Fitting a helical minibinder to a Pedobacter DUF4397 protein

How can a small helical protein grip a surface of strands and loops where greasy side chains lie among charged ones? Covering the nonpolar parts is favorable, but any polar group stripped of water needs a new partner. That is the problem posed by our target, a DUF4397 domain-containing protein from Pedobacter.

Target sequence: MVTLKVTINGGIAPLPVKIYVDNLASTNDFRFTRDESFEEPLNLQPGKYSIMVGGKNPENGNTDVSLTGEFIDGPEPQSSFNRSTPVFSVLFFIEV

Starting binder, 79 residues: GEVLRRIRRAYFYIDFLRDFYGDDEDLKDLEEVFVKIAERFSLTTIITIFSGLMEVIERNPGVTVKELRQLAEELAAEA

Every structure and effect described here comes from computation, with nothing measured. The binder meets the target through its first and third helices, and each trial is compared with the baseline, the best design so far.

1. Q: How does Phe20Val/Met54Val alter the interaction with the target? A: It is predicted to be essentially unaltered. Binder Phe20, in helix 1, lies against target Leu15, Gly55, Lys56 and Val87, while the smaller valine reaches only Val87. In helix 3, Val54 touches target Ser89 as methionine does. New packing by binder Phe12 and Phe16 may offset the loss. The baseline stays.

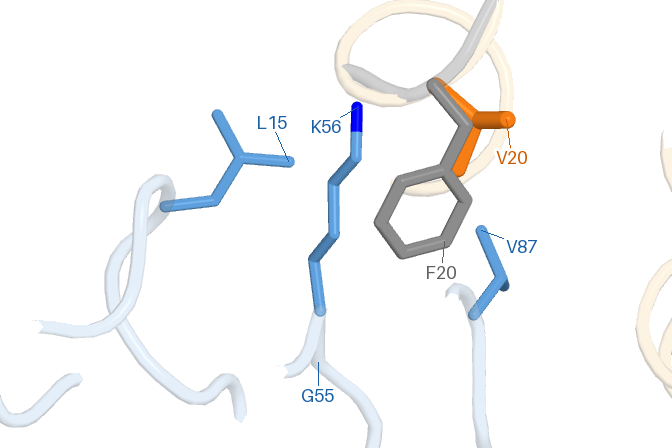
Phe20Val beside target Leu15, Gly55, Lys56 and Val87, with the old side chain gray, the new one orange and target residues blue. These views use one predicted model apiece and draw its polar contacts as dashes; only those that persist from model to model count as bonds in the text.

2. Q: After Leu43Gly, does the binder hold the target more or less avidly? A: Apparently neither; modelled binding is about the same. Binder Leu43, in helix 3, only grazes target Asp22 and Leu24, and glycine makes no lasting contact. So marginal a side chain probably has little to lose. We keep the baseline.

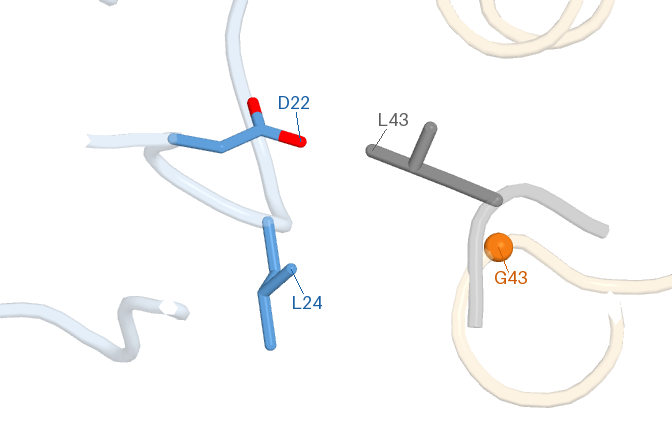
Leu43Gly with target Asp22 and Leu24.

3. Q: Does Arg9Ile/Leu43Asn/Glu58Gln make the binder bind better? A: No, predicted binding is far worse, and no reliable pose emerges. In the baseline, binder Arg9 in helix 1 pairs with target Asp22, and binder Glu58 in helix 3 with target Arg83. Neutral replacements cannot form these salt bridges, a likelier cause than the change at peripheral Leu43, though nothing is isolated here.

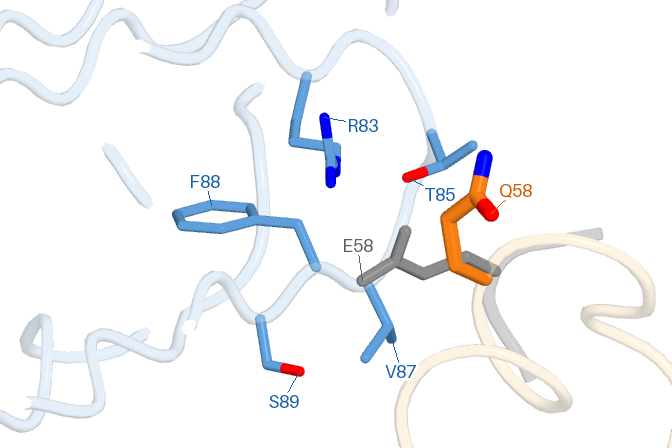
Glu58Gln laid onto the earlier pose, with target Arg83, Thr85, Val87, Phe88 and Ser89.

4. Q: What is the expected outcome of Arg9Ile/Asp19Ser? A: Probably diminished binding, with no dependable pose. Both substitutions remove a charge from helix 1: binder Arg9 pairs with target Asp22, and binder Asp19 with target Lys18. Either loss could matter, and we discard both changes.

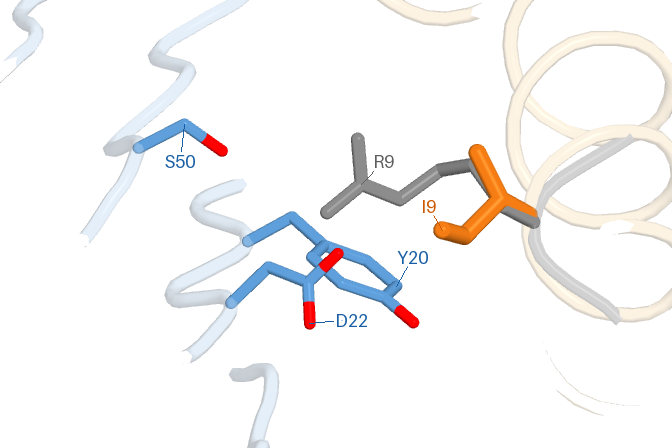
Arg9Ile laid onto the earlier pose, with target Tyr20, Asp22 and Ser50.

5. Q: Is binding preserved in the Phe12Asn variant? A: Preserved and improved, the prediction says. Binder Phe12, in helix 1, rests on target Tyr20, Arg31 and Met52. Asn12 still touches Tyr20, and its backbone now hydrogen bonds to that residue. Binder Tyr13 also reaches target Tyr20, and binder Arg9 gains a salt bridge with target Asp29. Perhaps the smaller side chain lets the helix settle better. This becomes the baseline.

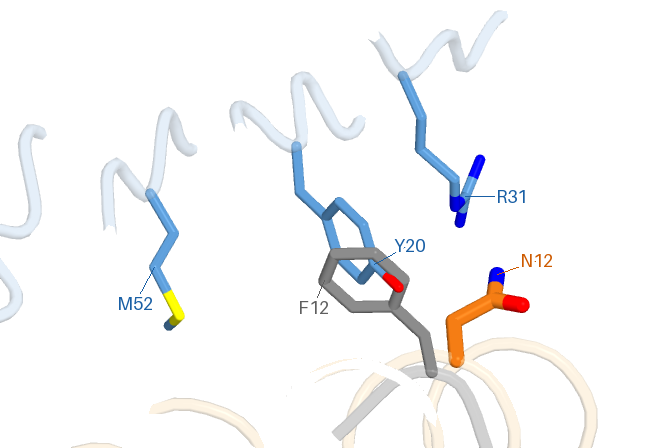
Phe12Asn with target Tyr20, Arg31 and Met52.

6. Q: If you tried Arg5Trp/Ile47Tyr/Ile57Glu, what would you anticipate? A: A steep decline in predicted binding, with no trustworthy pose. Binder Arg5, in helix 1, lies along the target loop from Leu24 to Thr27. In helix 3, binder Ile47 covers target Leu91 and Phe93, and binder Ile57 covers target Val87. Bulky rings may crowd the first two sites, and a carboxylate is a poor partner for valine, but we cannot divide the blame.

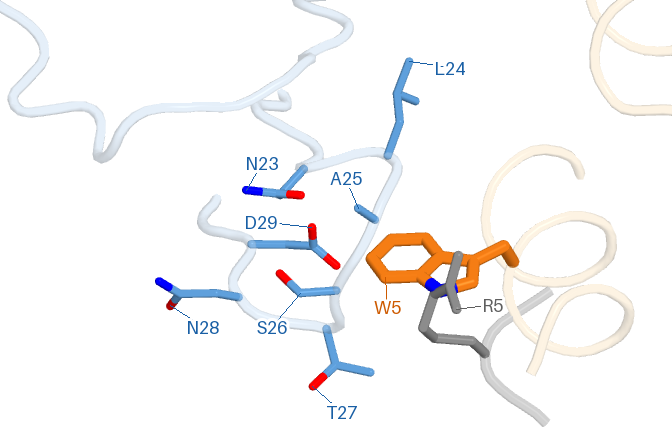
Arg5Trp beside the target stretch from Asn23 to Asp29.

7. Q: How does Arg8Ala/Arg9Asn alter the interaction? A: It is predicted to be greatly diminished, and the pose becomes uncertain. These neighboring binder arginines both pair with target Asp29, and Arg9 also engages target Asp22 and the backbone of Asn23 and Ser26. The short, neutral replacements presumably leave this acidic patch without a partner.

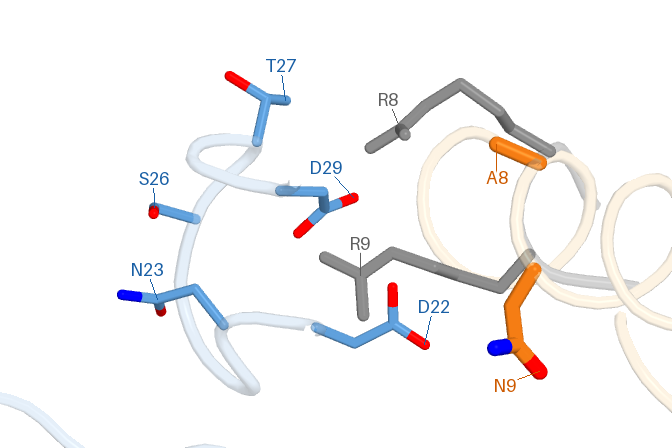
Arg8Ala/Arg9Asn laid onto the earlier pose, with target Asp22, Asn23, Ser26, Thr27 and Asp29.

8. Q: After Arg9Tyr, is the target bound more or less avidly? A: Less avidly, the modelling suggests. Tyrosine keeps none of the arginine's contacts, and the binder shifts. Binder Arg8 takes over the hydrogen bonds to the backbone of target Asn23 and Ser26, but binder Asn12 loses its bond to target Tyr20. A long side chain with a polar tip seems insufficient without the charge, so Arg9 stays.

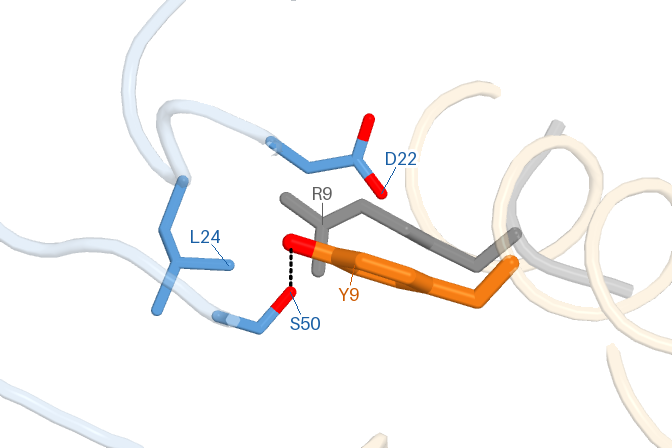
Arg9Tyr, with the old binder laid onto the new pose, near target Asp22, Leu24 and Ser50.

9. Q: Does Phe16Ser/Phe20Tyr improve binding? A: No, computed binding falls sharply, and no pose is convincing. Binder Phe16, in helix 1, spreads over target Lys18, Tyr20, Met52 and Gly54, a surface serine is too small to cover. The hydroxyl added at binder position 20 may also fit badly near target Leu15 and Val87. The two effects are not separated.

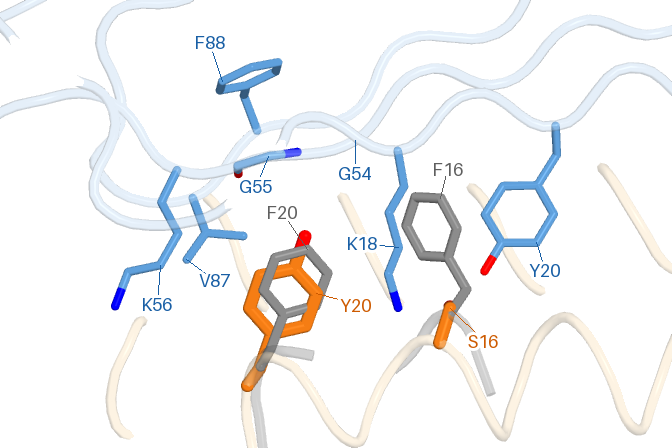
Phe16Ser/Phe20Tyr with target Lys18, Tyr20, Gly54, Gly55, Lys56, Val87 and Phe88.

10. Q: What outcome is expected from Asn12Tyr/Phe16His? A: Probably much weaker binding, and the pose is unresolved. Tyrosine restores bulk where binder Asn12 sits against target Tyr20. Histidine offers a smaller, more polar ring where binder Phe16 covers target Met52. Either could disturb the seating of helix 1, and neither is kept.

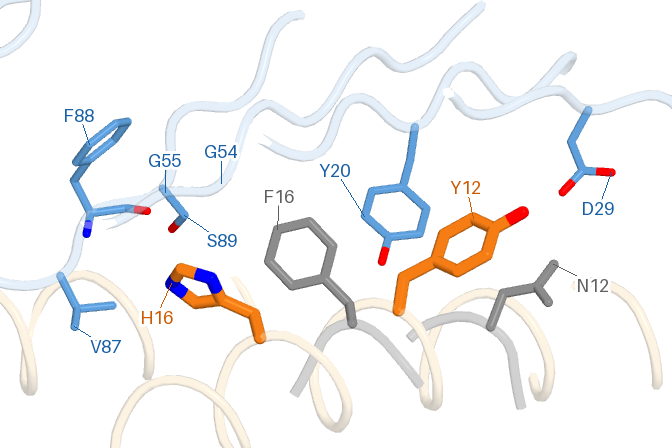
Asn12Tyr/Phe16His with target Tyr20, Asp29, Gly54, Gly55, Val87, Phe88 and Ser89.

11. Q: Is binding preserved with Arg5Asn/Asp23Glu/Ser51Gln? A: Preserved and greatly improved, by prediction. Binder Ser51, in helix 3, hardly reaches target Leu91, whereas glutamine lies against Met52 and Leu91 and hydrogen bonds to both the side chain and backbone of target Ser89. Binder Asn5 gives up arginine's bond to target Leu24 but still touches Thr27, whose backbone now bonds to binder Arg8 and Arg9. Binder position 23, in a loop, makes no steady contact either way. Glutamine's reach is an attractive explanation, though unproven. All three substitutions enter the baseline.

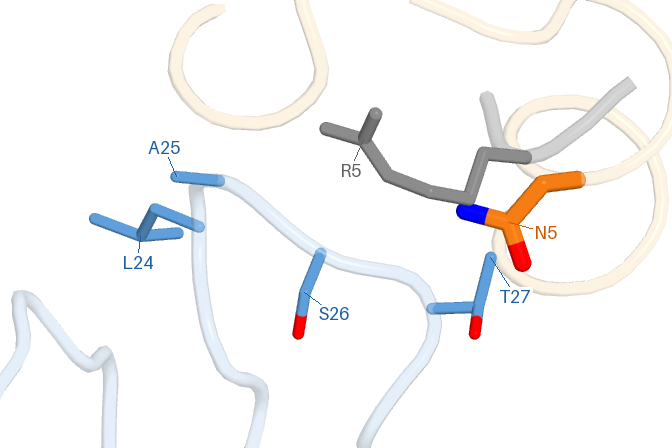
Arg5Asn with target Leu24, Ala25, Ser26 and Thr27.

12. Q: What would you anticipate from Arg9Ile/Gln51Glu/Glu58Leu? A: A large decline in modelled binding, with a shifted pose. Binder Ile9 leaves target Asp22 and the adjoining loop and touches Phe93 instead. Binder Glu51 retains only the bond to the side chain of target Ser89. Binder Leu58 rests on target Thr85 and Pro86, without the salt bridge to Arg83. Polar anchors go from both helices at once, so none can be singled out.

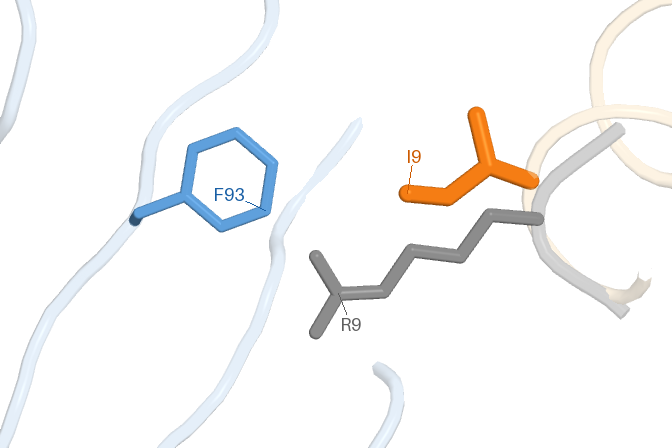
Arg9Ile, with the old binder laid onto the new pose, beside target Phe93.

13. Q: How does Asn12Phe/Gln51Ser alter the interaction? A: It is diminished in the prediction. Both binder positions return to their starting residues. Phe12 lies on target Tyr20 and Arg31 but lacks the backbone bond to Tyr20, and Ser51 loses glutamine's bonds to target Ser89. The result agrees with trial 5 and is consistent with a role for Gln51, without isolating it. The baseline stands.

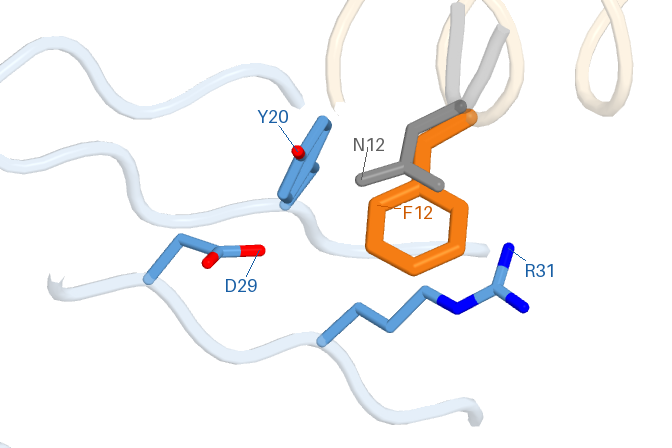
Asn12Phe with target Tyr20, Asp29 and Arg31.

14. Q: After Phe16Tyr/Ile47Val, does the binder hold on more or less avidly? A: More avidly, the prediction suggests. Binder Tyr16 keeps a ring on target Lys18, Tyr20 and Met52, and adds hydrogen bonds to Ser89 and the backbone of Gly54. Binder Val47 keeps target Ser50 and Leu91 while trading Asp22 for Phe93, a better match for a hydrocarbon. Either substitution may account for the gain, and both are carried forward.

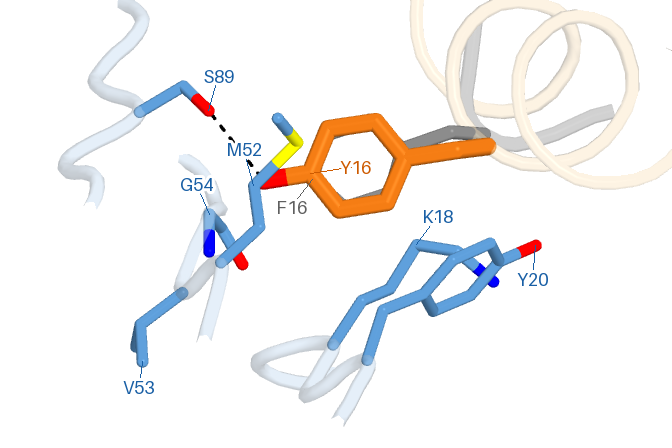
Phe16Tyr with target Lys18, Tyr20, Met52, Val53, Gly54 and Ser89.

15. Q: Does Arg8Lys/Glu58Gly give better binding? A: No, predicted binding is much worse. Binder Lys8 keeps its charge yet loses arginine's hold on target Asp29 and the backbone of Thr27. Binder Gly58 cannot pair with target Arg83 or bond to the backbone of Ser89, and glycine may also loosen the helix. Binder Tyr16 loses its bonds to target Tyr20 and Ser89 too, so the damage appears to spread.

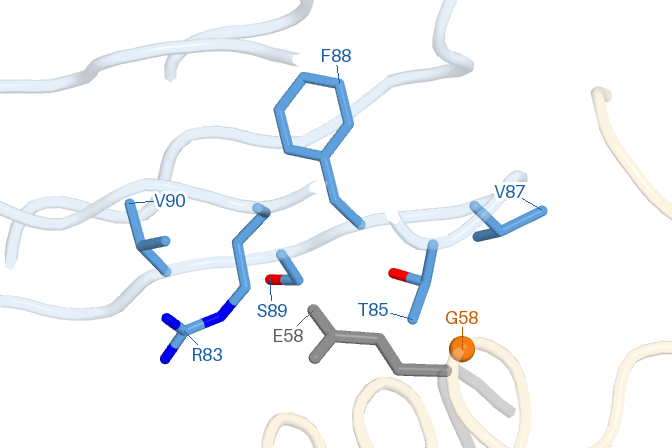
Arg8Lys/Glu58Gly, showing Glu58Gly with target Arg83, Thr85, Val87, Phe88, Ser89 and Val90.

16. Q: What is the expected outcome of Arg9Tyr/Tyr16His/Val47Arg? A: Probably far weaker binding, with no credible pose. Binder position 9 loses the charge facing target Asp22 and Asp29, and His16 is probably too short to reproduce tyrosine's bonds to target Gly54 and Ser89. Binder Arg47 brings a charge to the greasy target pair Leu91 and Phe93. Each is a plausible cause.

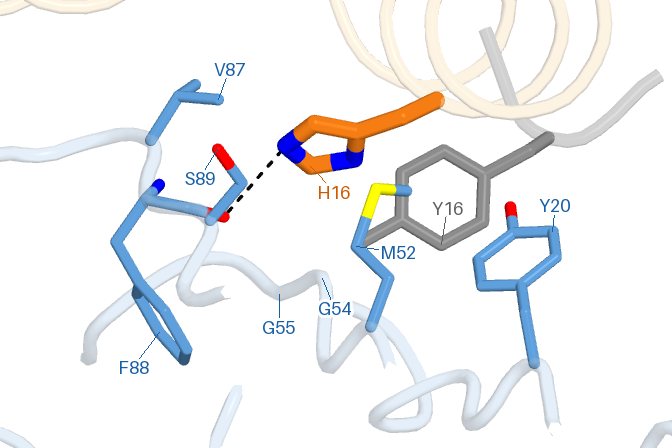
Tyr16His with target Tyr20, Met52, Gly54, Gly55, Val87, Phe88 and Ser89.

17. Q: Is binding preserved in the Glu58Lys variant? A: No, it is predicted to fall steeply, and the pose is in doubt. Binder Glu58 pairs with target Arg83, lies against Phe88 and bonds to the backbone of Ser89. Lysine would bring a like charge to Arg83 and cannot accept a hydrogen bond. This lone substitution suggests the site wants an acid, as the other changes here also hint.

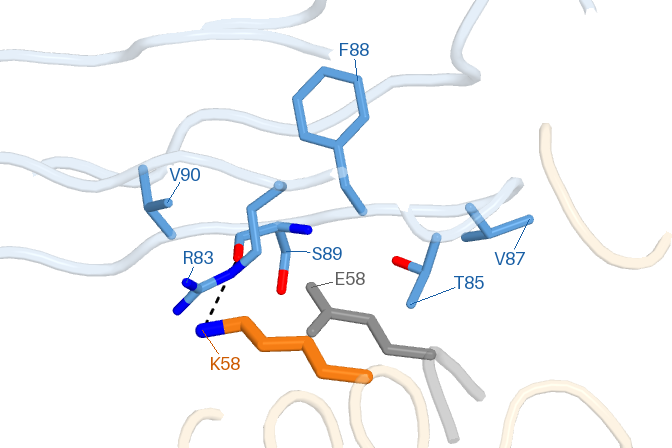
Glu58Lys with target Arg83, Thr85, Val87, Phe88, Ser89 and Val90.

18. Q: If you tried Arg9Ile alone, what would you anticipate? A: A large decline in computed binding. Binder Arg9 bridges target Asp22 and Asp29 and bonds to the backbone of Asn23, Ser26 and Asn28. Isoleucine can do none of this, and in the shifted pose it touches target Phe93. Binder Arg8 again picks up some of the loop bonds, evidently without making up the loss.

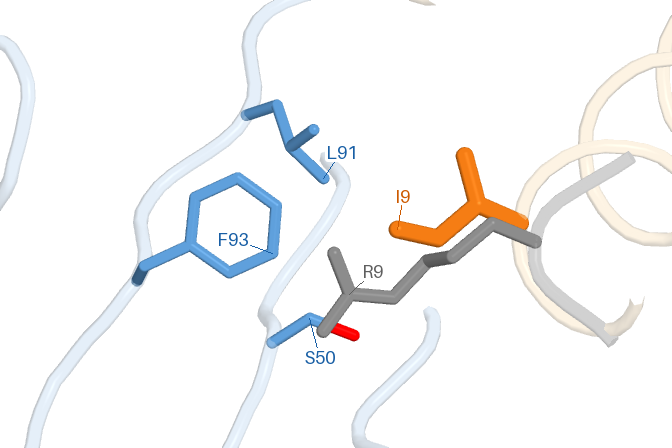
Arg9Ile, with the old binder laid onto the new pose, near target Ser50, Leu91 and Phe93.

The best design is therefore that of trial 14, carrying Arg5Asn/Phe12Asn/Phe16Tyr/Asp23Glu/Ile47Val/Ser51Gln. It is predicted to bind far better than the starting design, with a confidently modelled interface.

Final binder: GEVLNRIRRAYNYIDYLRDFYGEDEDLKDLEEVFVKIAERFSLTTIVTIFQGLMEVIERNPGVTVKELRQLAEELAAEA

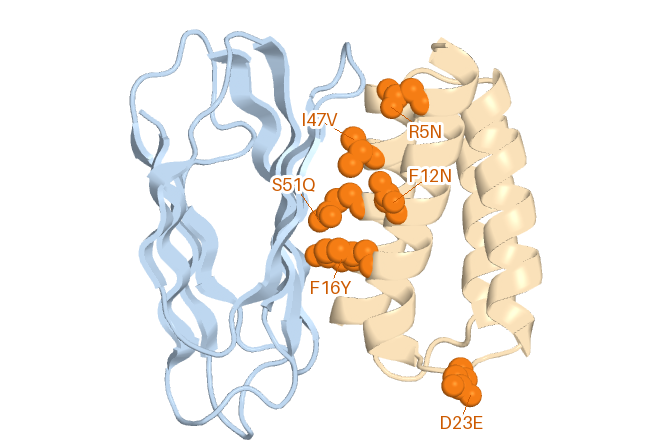
The final complex, with the target pale blue, the binder pale orange and side chains that differ from the start as orange spheres.

What does this target want? The predictions most clearly favor two charged anchors on the binder: arginine at position 9 for target Asp22, Asp29 and the loop between them, and glutamate at 58 for target Arg83 and the backbone of Ser89. Binder Arg8 and Asp19 supply further salt bridges, though neither is tested alone. At binder position 12, asparagine is preferred to phenylalanine beside target Tyr20.

With less certainty, since they arrive alongside other substitutions, the predictions favor binder Tyr16 and Gln51, which combine packing with hydrogen bonds to target Ser89, and modest hydrocarbon side chains at binder positions 47 and 57 for target Leu91, Phe93 and Val87. Binder positions 20, 43 and 54 appear to tolerate trimming. The predictions argue against removing or reversing the anchoring charges and, more tentatively, against shrinking the ring at binder position 16 or placing charges on the target's greasy patches.